Target, a cupin domain-containing protein: MAEYTVVKISEVADQAANLGHDPEQFEIRFLRNDLGCEHCGVSLARYSPGFAADGHSHNQQEEIYLLVSGRAQALVGENEVVELEPWTAIRVPPETPRALRGVGEEDAIFVKIGAPNTGPGDGRGVPEGFGWQD

Starting nanobody, numbered sequentially along the chain: AVQLQASGGGFVQPGGSLRLSCAASGFTFSYAIINWFRQAPGKEREFVSEIKVAGGSTYYADSVKGRFTISRDNSKNTVYLQMNSLRAEDTATYYCAKKGFDIDGRNSWYYWGQGTQVTVSS

A model of the two together, with the target as the first chain:
């Protein structure tokens, strides 16, 4: 009976292309299944400089984005822009629309955390008018 | 912002054919996963077809397999749905959509385009 699980993130496949993103612009590695998590999800994401993801929200899942290196911005709620620097975390309640983008000259590297594990159907798009304004 | 414009709908007799187009802008199209859905009056919106770049994969609802073909032209940022052997039950508003995913890739959602009406009537 294993009491813990260790995963080297470098050995977890980048799913960007499988999920419809250009691997040169974006990288995403999902750790939940490899770790055997029961209650939360964890992923590593890389945003190249200038890459902006489309936004989303959730019904139940709260999310935390921890920026580990590079510079980034979060777009939240009614298009409020929040500047992020390394070793900064932002928590987003489930229903708040949110999107991230890399800024500056370096890749932005995030650890993303979400809980609870909700099963299918928790994710949603964003309301009309949500989006980067520049 | 994600922009998707479906077109090419119309009136057609049973057994006929139509080709729908979905013009895309506001995102990197060449890797995007694009779906077709349809909705008949009084019914839930239902999945029709999906095209994804990874693995060169296309996928179809059972009700349309062998009759509909999804394709893409990256030089025109456009996805097509070729609909052959049309039946009355194919009458619906057809929508194209870009697929999005949550942090563990298990939940998906859609960014919807405007629909185009297809009417199959004798």
């Amino acid at each position: 009976m294993a009491e813990y699980t260790v995963v080297k993130i470098s050995e977890v496949a980048d799913q960007a292309a499988n999920l419809g993103h250009d691997p040169e612009q974006f990288e995403i590695r999902f750790l939940r299944n490899d770790l055997g998590c029961e209650h939360c999800g964890v992923s590593l994401a890389r945003y190249s400089p200038g890459f902006a993801a489309d936004g989303h929200s959730h019904n139940q899942q709260e999310e935390i984005y921890l920026l580990v290196s590079g510079r980034a911005q979060a777009l939240v709620g009614e298009n409020e822009v929040v500047e992020l620097e390394p070793w900064t975390a932002i928590r987003v309640p489930p229903e708040t629309p949110r999107a991230l983008r890399g800024v500056g000259e370096e890749d932005a590297i995030f650890v993303k955390i979400g809980a609870p594990n909700t099963g299918p159907g928790d994710g949603r798009g964003v309301p009309e008018g949500f989006g980067w304004q520049d | 912002a994600v922009q998707l414009q479906a077109s090419g709908g119309g009136f057609v007799q049973p057994g006929g054919s139509l080709r729908l187009s979905c013009a895309a802008s506001g995102f990197t199209f060449s890797y995007a996963i694009i779906n077709w859905f349809r909705q008949a009056p009084g019914k839930e919106r239902e999945f029709v077809s999906e095209i994804k770049v990874a693995g060169g994969s296309t996928y179809y609802a059972d009700s349309v397999k062998g009759r509909f073909t999804i394709s893409r032209d990256n030089s025109k940022n456009t996805v097509y749905l070729q609909m052959n052997s049309l039946r009355a039950e194919d009458t619906a508003t057809y929508y194209c959509a870009k697929k999005g995913f949550d942090i563990d890739g298990r939940n998906s959602w859609y960014y919807w385009g405007q629909g185009t009406q297809v009417t199959v009537s004798s």

All structures and binding outcomes here were computed from modeled complexes, not measured.

## Candidate 1: K52R

Binding was modeled for K52R, and the result was a loss relative to the starting design. In CDR2, binder K52 had rested against target N18 and hydrogen-bonded to it, including to its backbone. The mutant could not be placed reliably, suggesting that arginine's broader tip did not fit this loop as it stood.

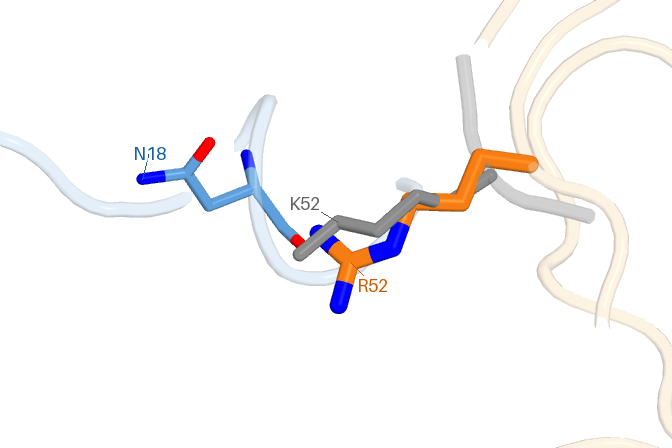
K52R beside target N18, with the old side chain in gray, the new one in orange and target residues in blue. Each close-up shows one of several predicted models, with close polar atoms joined by dashes; some don't hold up in repeat predictions, and the text doesn't count them.

## Candidate 2: R106S

With R106S, predicted binding fell sharply. Binder R106, in CDR3, had lain against target R32 despite their shared positive charge. Serine removed that repulsion but left no dependable pose, so the packing of a large side chain may have mattered more.

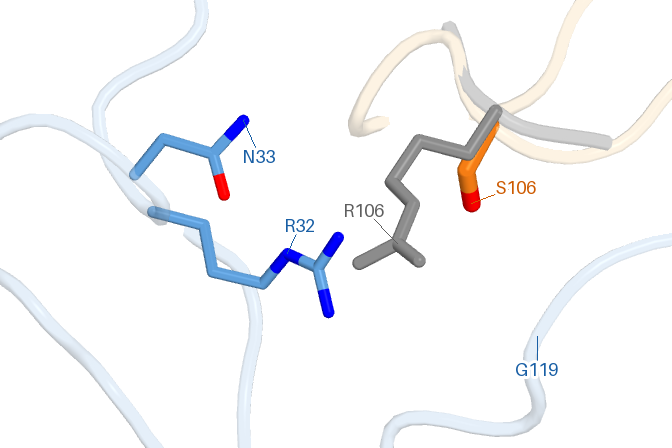
R106S with target R32, N33 and G119.

## Candidate 3: D104I

The predicted affinity of D104I came out far behind the running best. Binder D104, in CDR3, had formed a salt bridge with target R32, which isoleucine cannot do. The mutant's placement was uncertain, and a branched hydrophobic group probably suited this polar spot poorly.

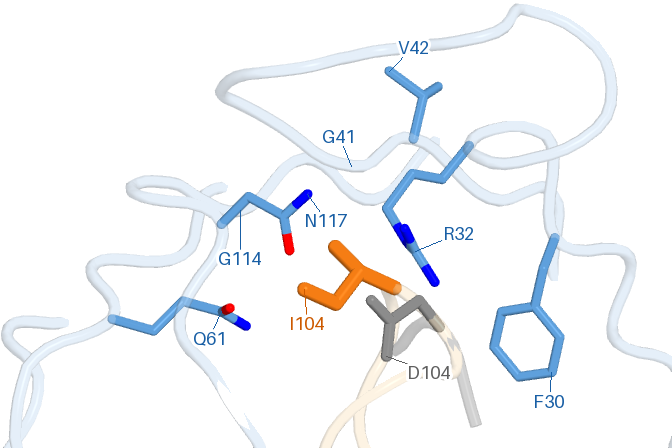
D104I among target residues including F30, R32 and Q61.

## Candidate 4: A32T

Modeling A32T gave a large loss in binding. Binder A32, in CDR1, had only grazed target G20, and threonine yielded no trustworthy complex. So light a contact did not explain the loss, although the loop may have lacked room for a larger residue.

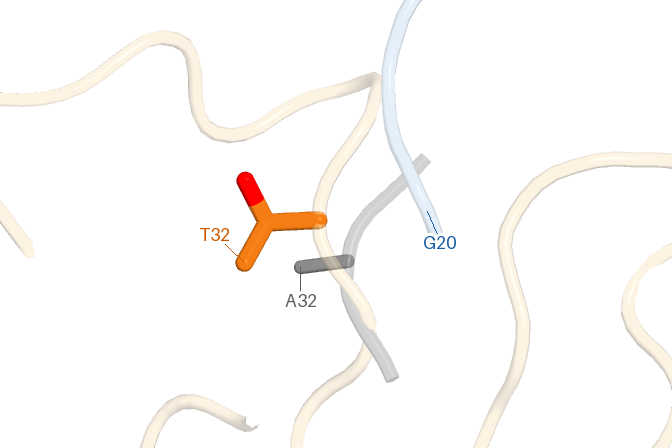
A32T near target G20.

## Candidate 5: D102G

With D102G, predicted binding went up. In CDR3, binder D102 had brushed target F30 and H58, and glycine kept only the faint contact with F30. The salt bridge from binder D104 to target R32 also disappeared, so the contacts did not account for the gain. Shedding a charge or freeing the backbone may have helped. D102G was carried forward.

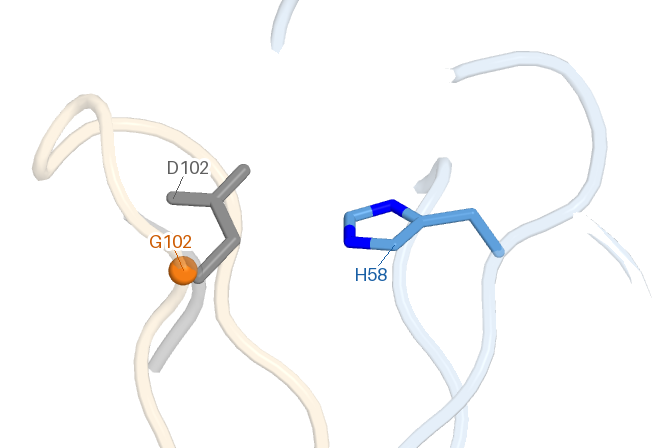
D102G near target H58.

## Candidate 6: R106E

The computed affinity of R106E fell far behind the new running best. Glutamate replaced the like-charge pairing with a salt bridge to target R32, but arginine's packing there was lost, as was a hydrogen bond from binder K52 to target N18. Complementary charge apparently could not make up for those losses.

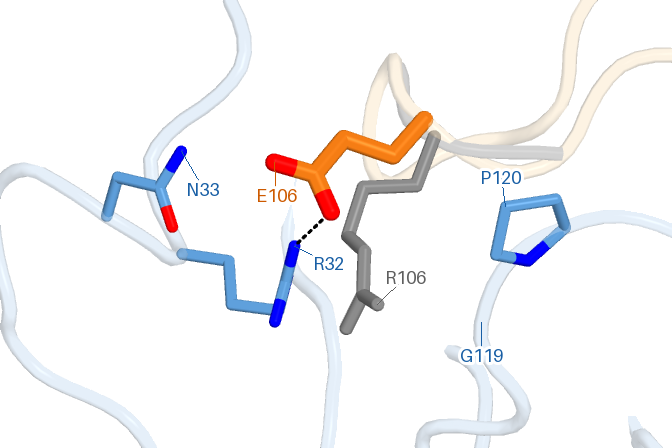
R106E with target R32, N33, G119 and P120.

## Candidate 7: V53G

Binding was modeled for V53G, and the result was near parity with the running best. Neither residue at this CDR2 position held a lasting contact with the target, which may explain the tolerance, though binder K52 lost its hydrogen bond to target N18. The running best stayed unchanged.

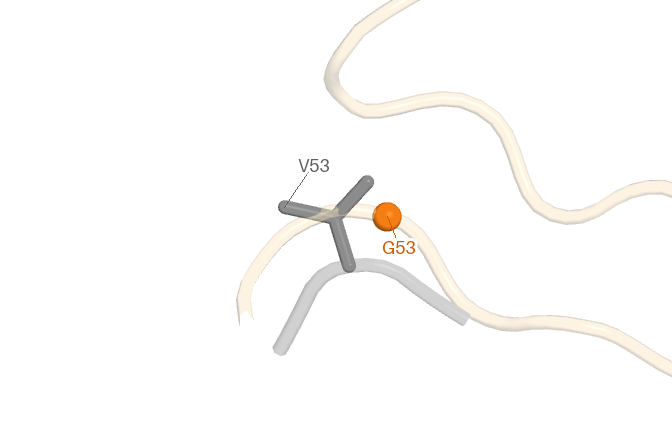
V53G, with no target residue close enough to draw.

## Candidate 8: K52R

With K52R, now on the D102G background, predicted binding went down. Lysine had packed against target N18 and hydrogen-bonded to it, whereas arginine scarcely met it. Keeping the positive charge was apparently not enough in an otherwise unchanged CDR2.

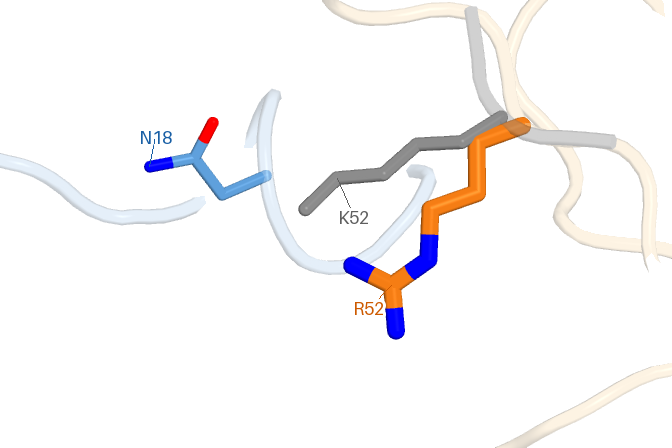
K52R beside target N18.

## Candidate 9: K52S

The predicted affinity of K52S came out far behind the running best. No reliable pose emerged, and serine was probably too short to replace lysine's hydrogen bond and packing with target N18.

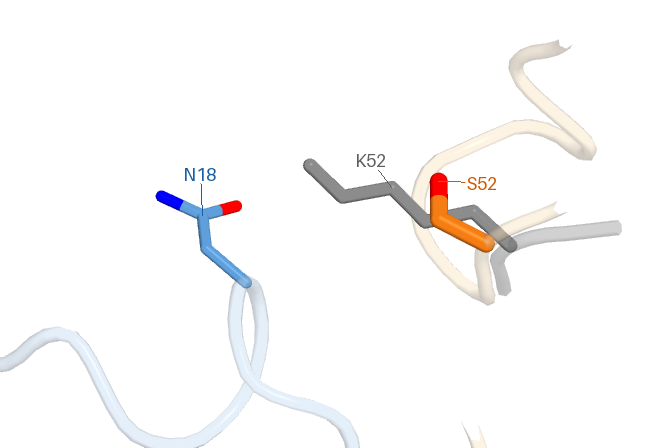
K52S beside target N18.

## Candidate 10: G55D

Modeling G55D in the binder's CDR2 gave a loss in binding. Neither glycine nor aspartate engaged the target consistently, so the contacts offered no explanation. Aspartate may have restricted the shapes open to this version of the loop.

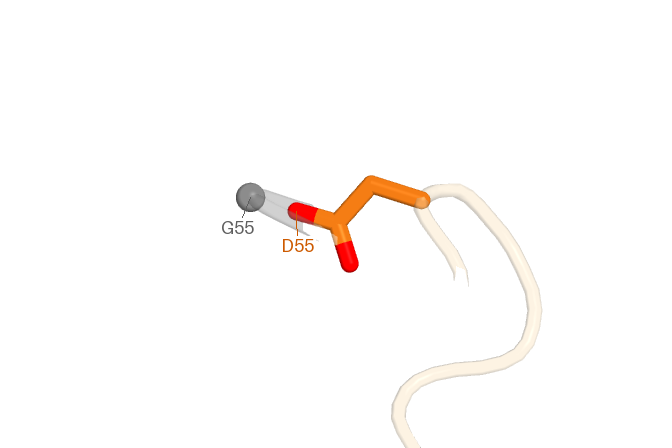
G55D, with the old binder laid onto the new pose and no target residue close enough to draw.

## Candidate 11: Y31N

With Y31N, predicted binding dropped steeply. Binder Y31, in CDR1, had spread across the target loop of G20, H21, D22 and P23. The asparagine variant could not be positioned with confidence, plausibly because a small amide cannot cover the same surface as an aromatic ring.

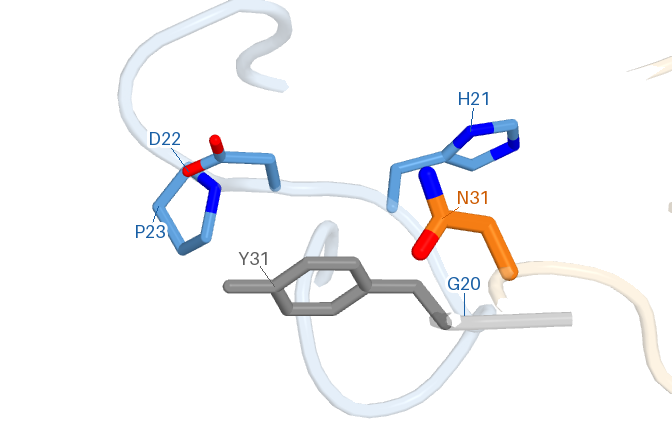
Y31N with target G20, H21, D22 and P23.

## Candidate 12: F27M

The computed affinity of F27M came out behind the running best. Binder F27, in CDR1, had skimmed target D54, while methionine made no persistent contact. Elsewhere, binder W109 gained packing against target G125, and binder K52 lost its hydrogen bond to target N18. These remote shifts suggested that the ring helped to shape or seat the binder.

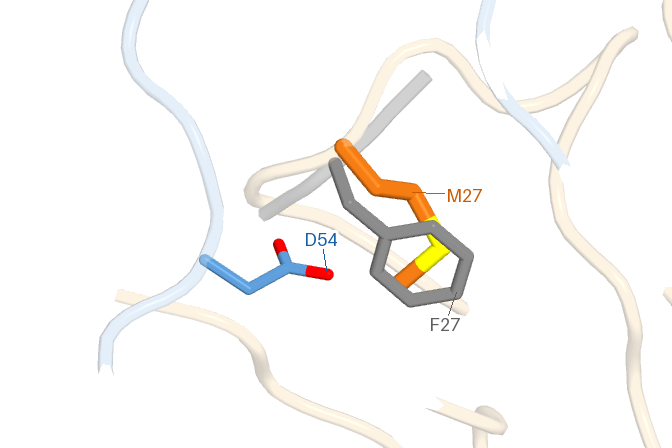
F27M near target D54.

## Candidate 13: K52R+V53G+G55D

Binding was modeled for K52R+V53G+G55D, and the result was a gain over the running best. Binder R52 hydrogen-bonded to the backbone of target N18, replacing lysine's bond and packing with that residue. Binder positions 53 and 55 still made no lasting target contact, while binder Y31 gained packing against target A17.

Singly, on the same background, two of these mutations had lowered predicted binding and one had been about neutral. The gain therefore belonged to the combination, perhaps because the altered loop presented arginine at a better angle. All three were carried forward with D102G.

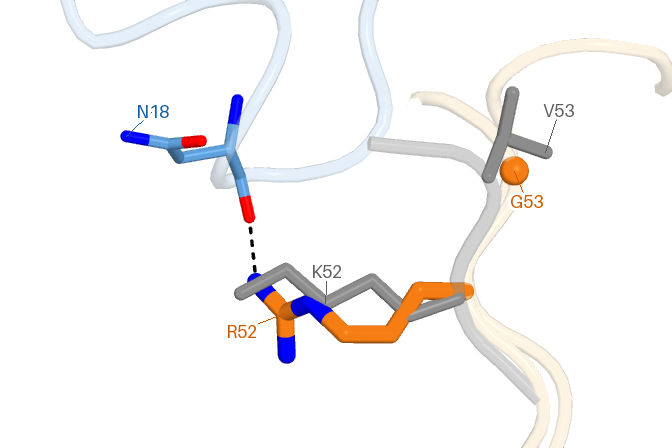
K52R and V53G with target N18.

## Candidate 14: R106Y

With R106Y, predicted binding stayed about level. Tyrosine kept the packing against target R32 without the charge repulsion, and added packing and a hydrogen bond with target N33, while binder Y31 lost its packing against target A17. Taken with serine and glutamate, this suggested that bulk against R32 counted for more than charge. The binder kept R106.

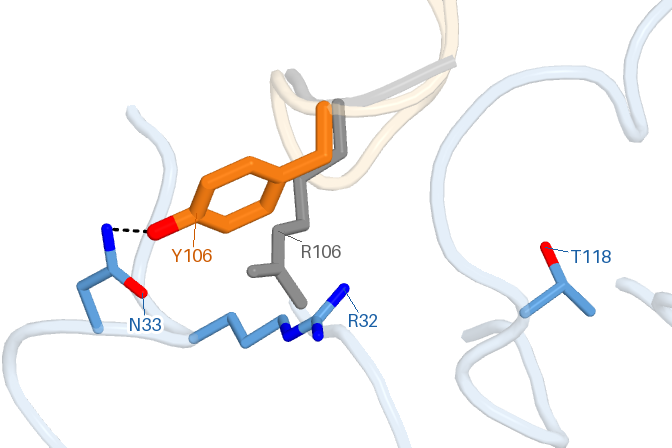
R106Y with target R32, N33 and T118.

## Candidate 15: F27Y+Y31F+I33V

The predicted affinity of F27Y+Y31F+I33V came out far behind the running best. Binder position 27 traded a glancing contact with target D54 for one with target A52. Binder F31 still covered target G20 through P23 but lost A17, and the shorter V33 kept target L19 but lost G20. The hydrogen bond from binder T28 to target Q25 also went. These conservative changes seemed together to loosen CDR1, though none could be blamed individually.

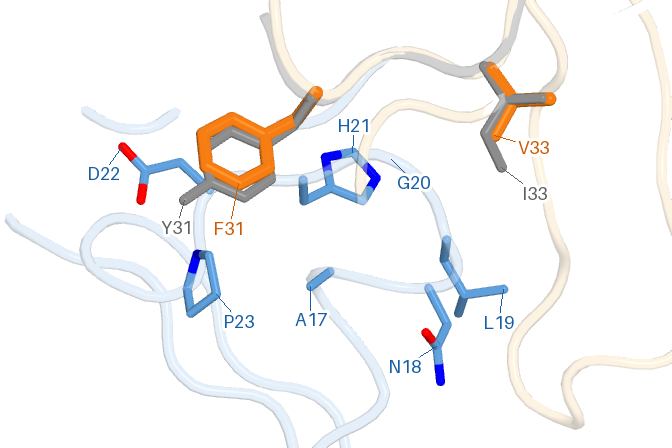
Y31F and I33V with target residues A17 through P23.

## Candidate 16: S108P

Modeling S108P gave a gain in binding. Neither serine nor proline held a steady contact with the target, but the surrounding CDR3 contacts shifted. Binder D104 regained its salt bridge with target R32, and binder N107 moved its hydrogen bond with target T118 to that residue's backbone and settled against target G119. Packing was lost between binder Y31 and target A17, and between binder I103 and target E63. Proline restricts the backbone and may have held the loop in a favorable shape. S108P was carried forward.

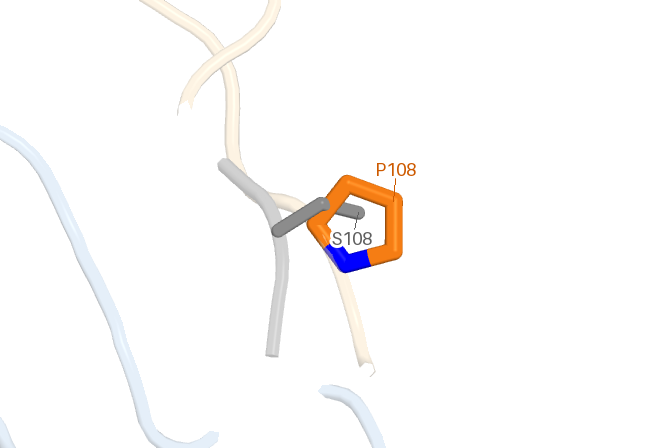
S108P, with no target residue close enough to draw.

## Candidate 17: A32L+G102D+W109R

With A32L+G102D+W109R, predicted binding fell sharply. Binder W109 had lain against target H56, G123 and R124, while binder A32 and G102 had lightly touched target G20 and F30, respectively. The mutant gave no credible pose. It removed a broad aromatic surface, enlarged position 32 and reversed an earlier gain, and any of these could have contributed.

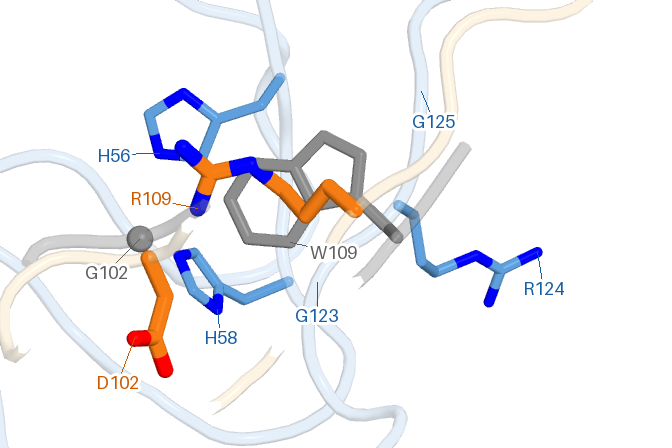
W109R and G102D with target H56, H58, G123, R124 and G125.

## The overall best design

The best design carried K52R+V53G+G55D+D102G+S108P. It was predicted to bind far better than the starting nanobody, and its interface was modeled with confidence.

Final sequence: AVQLQASGGGFVQPGGSLRLSCAASGFTFSYAIINWFRQAPGKEREFVSEIRGADGSTYYADSVKGRFTISRDNSKNTVYLQMNSLRAEDTATYYCAKKGFGIDGRNPWYYWGQGTQVTVSS

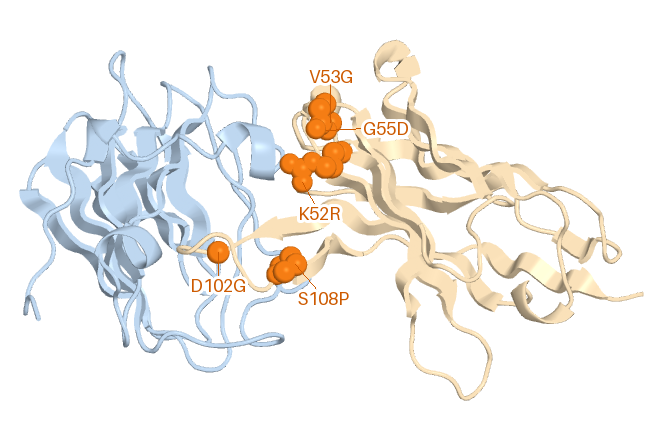
The whole final complex, with the target in pale blue, the binder in pale orange and side chains that differ from the start as orange spheres.

## What this target wants

Along the target's A17 to Q25 stretch, the predictions favored binder Y31 as an aromatic cover for G20 through P23, with hydrophobic I33 and F101 against target L19. Binder T28 hydrogen-bonded to target Q25, and binder A54 rested on target A17. Target N18 was best met by a long hydrogen-bond donor at binder position 52, where arginine beat lysine only alongside G53 and D55.

In CDR3, the favored design paired binder K98 with target D54 and binder D104 with target R32, and kept a bulky arginine at 106, where tyrosine did about as well. Binder I103 packed against target K112 and I113, and binder N107 bonded to the backbone of target T118. The binder's aromatic W109 and Y111 covered target D54 to H56 and G123 to G125. Glycine at 102 and proline at 108 were favored despite little direct contact, probably for loop shape.

The predictions argued against small replacements at binder positions 31, 52 and 106, a larger residue at 32, methionine at 27, isoleucine at 104, and trading the packing at 106 for a salt bridge. They also favored judging neighboring loop mutations together, since changes that brought nothing or did harm singly could help in combination.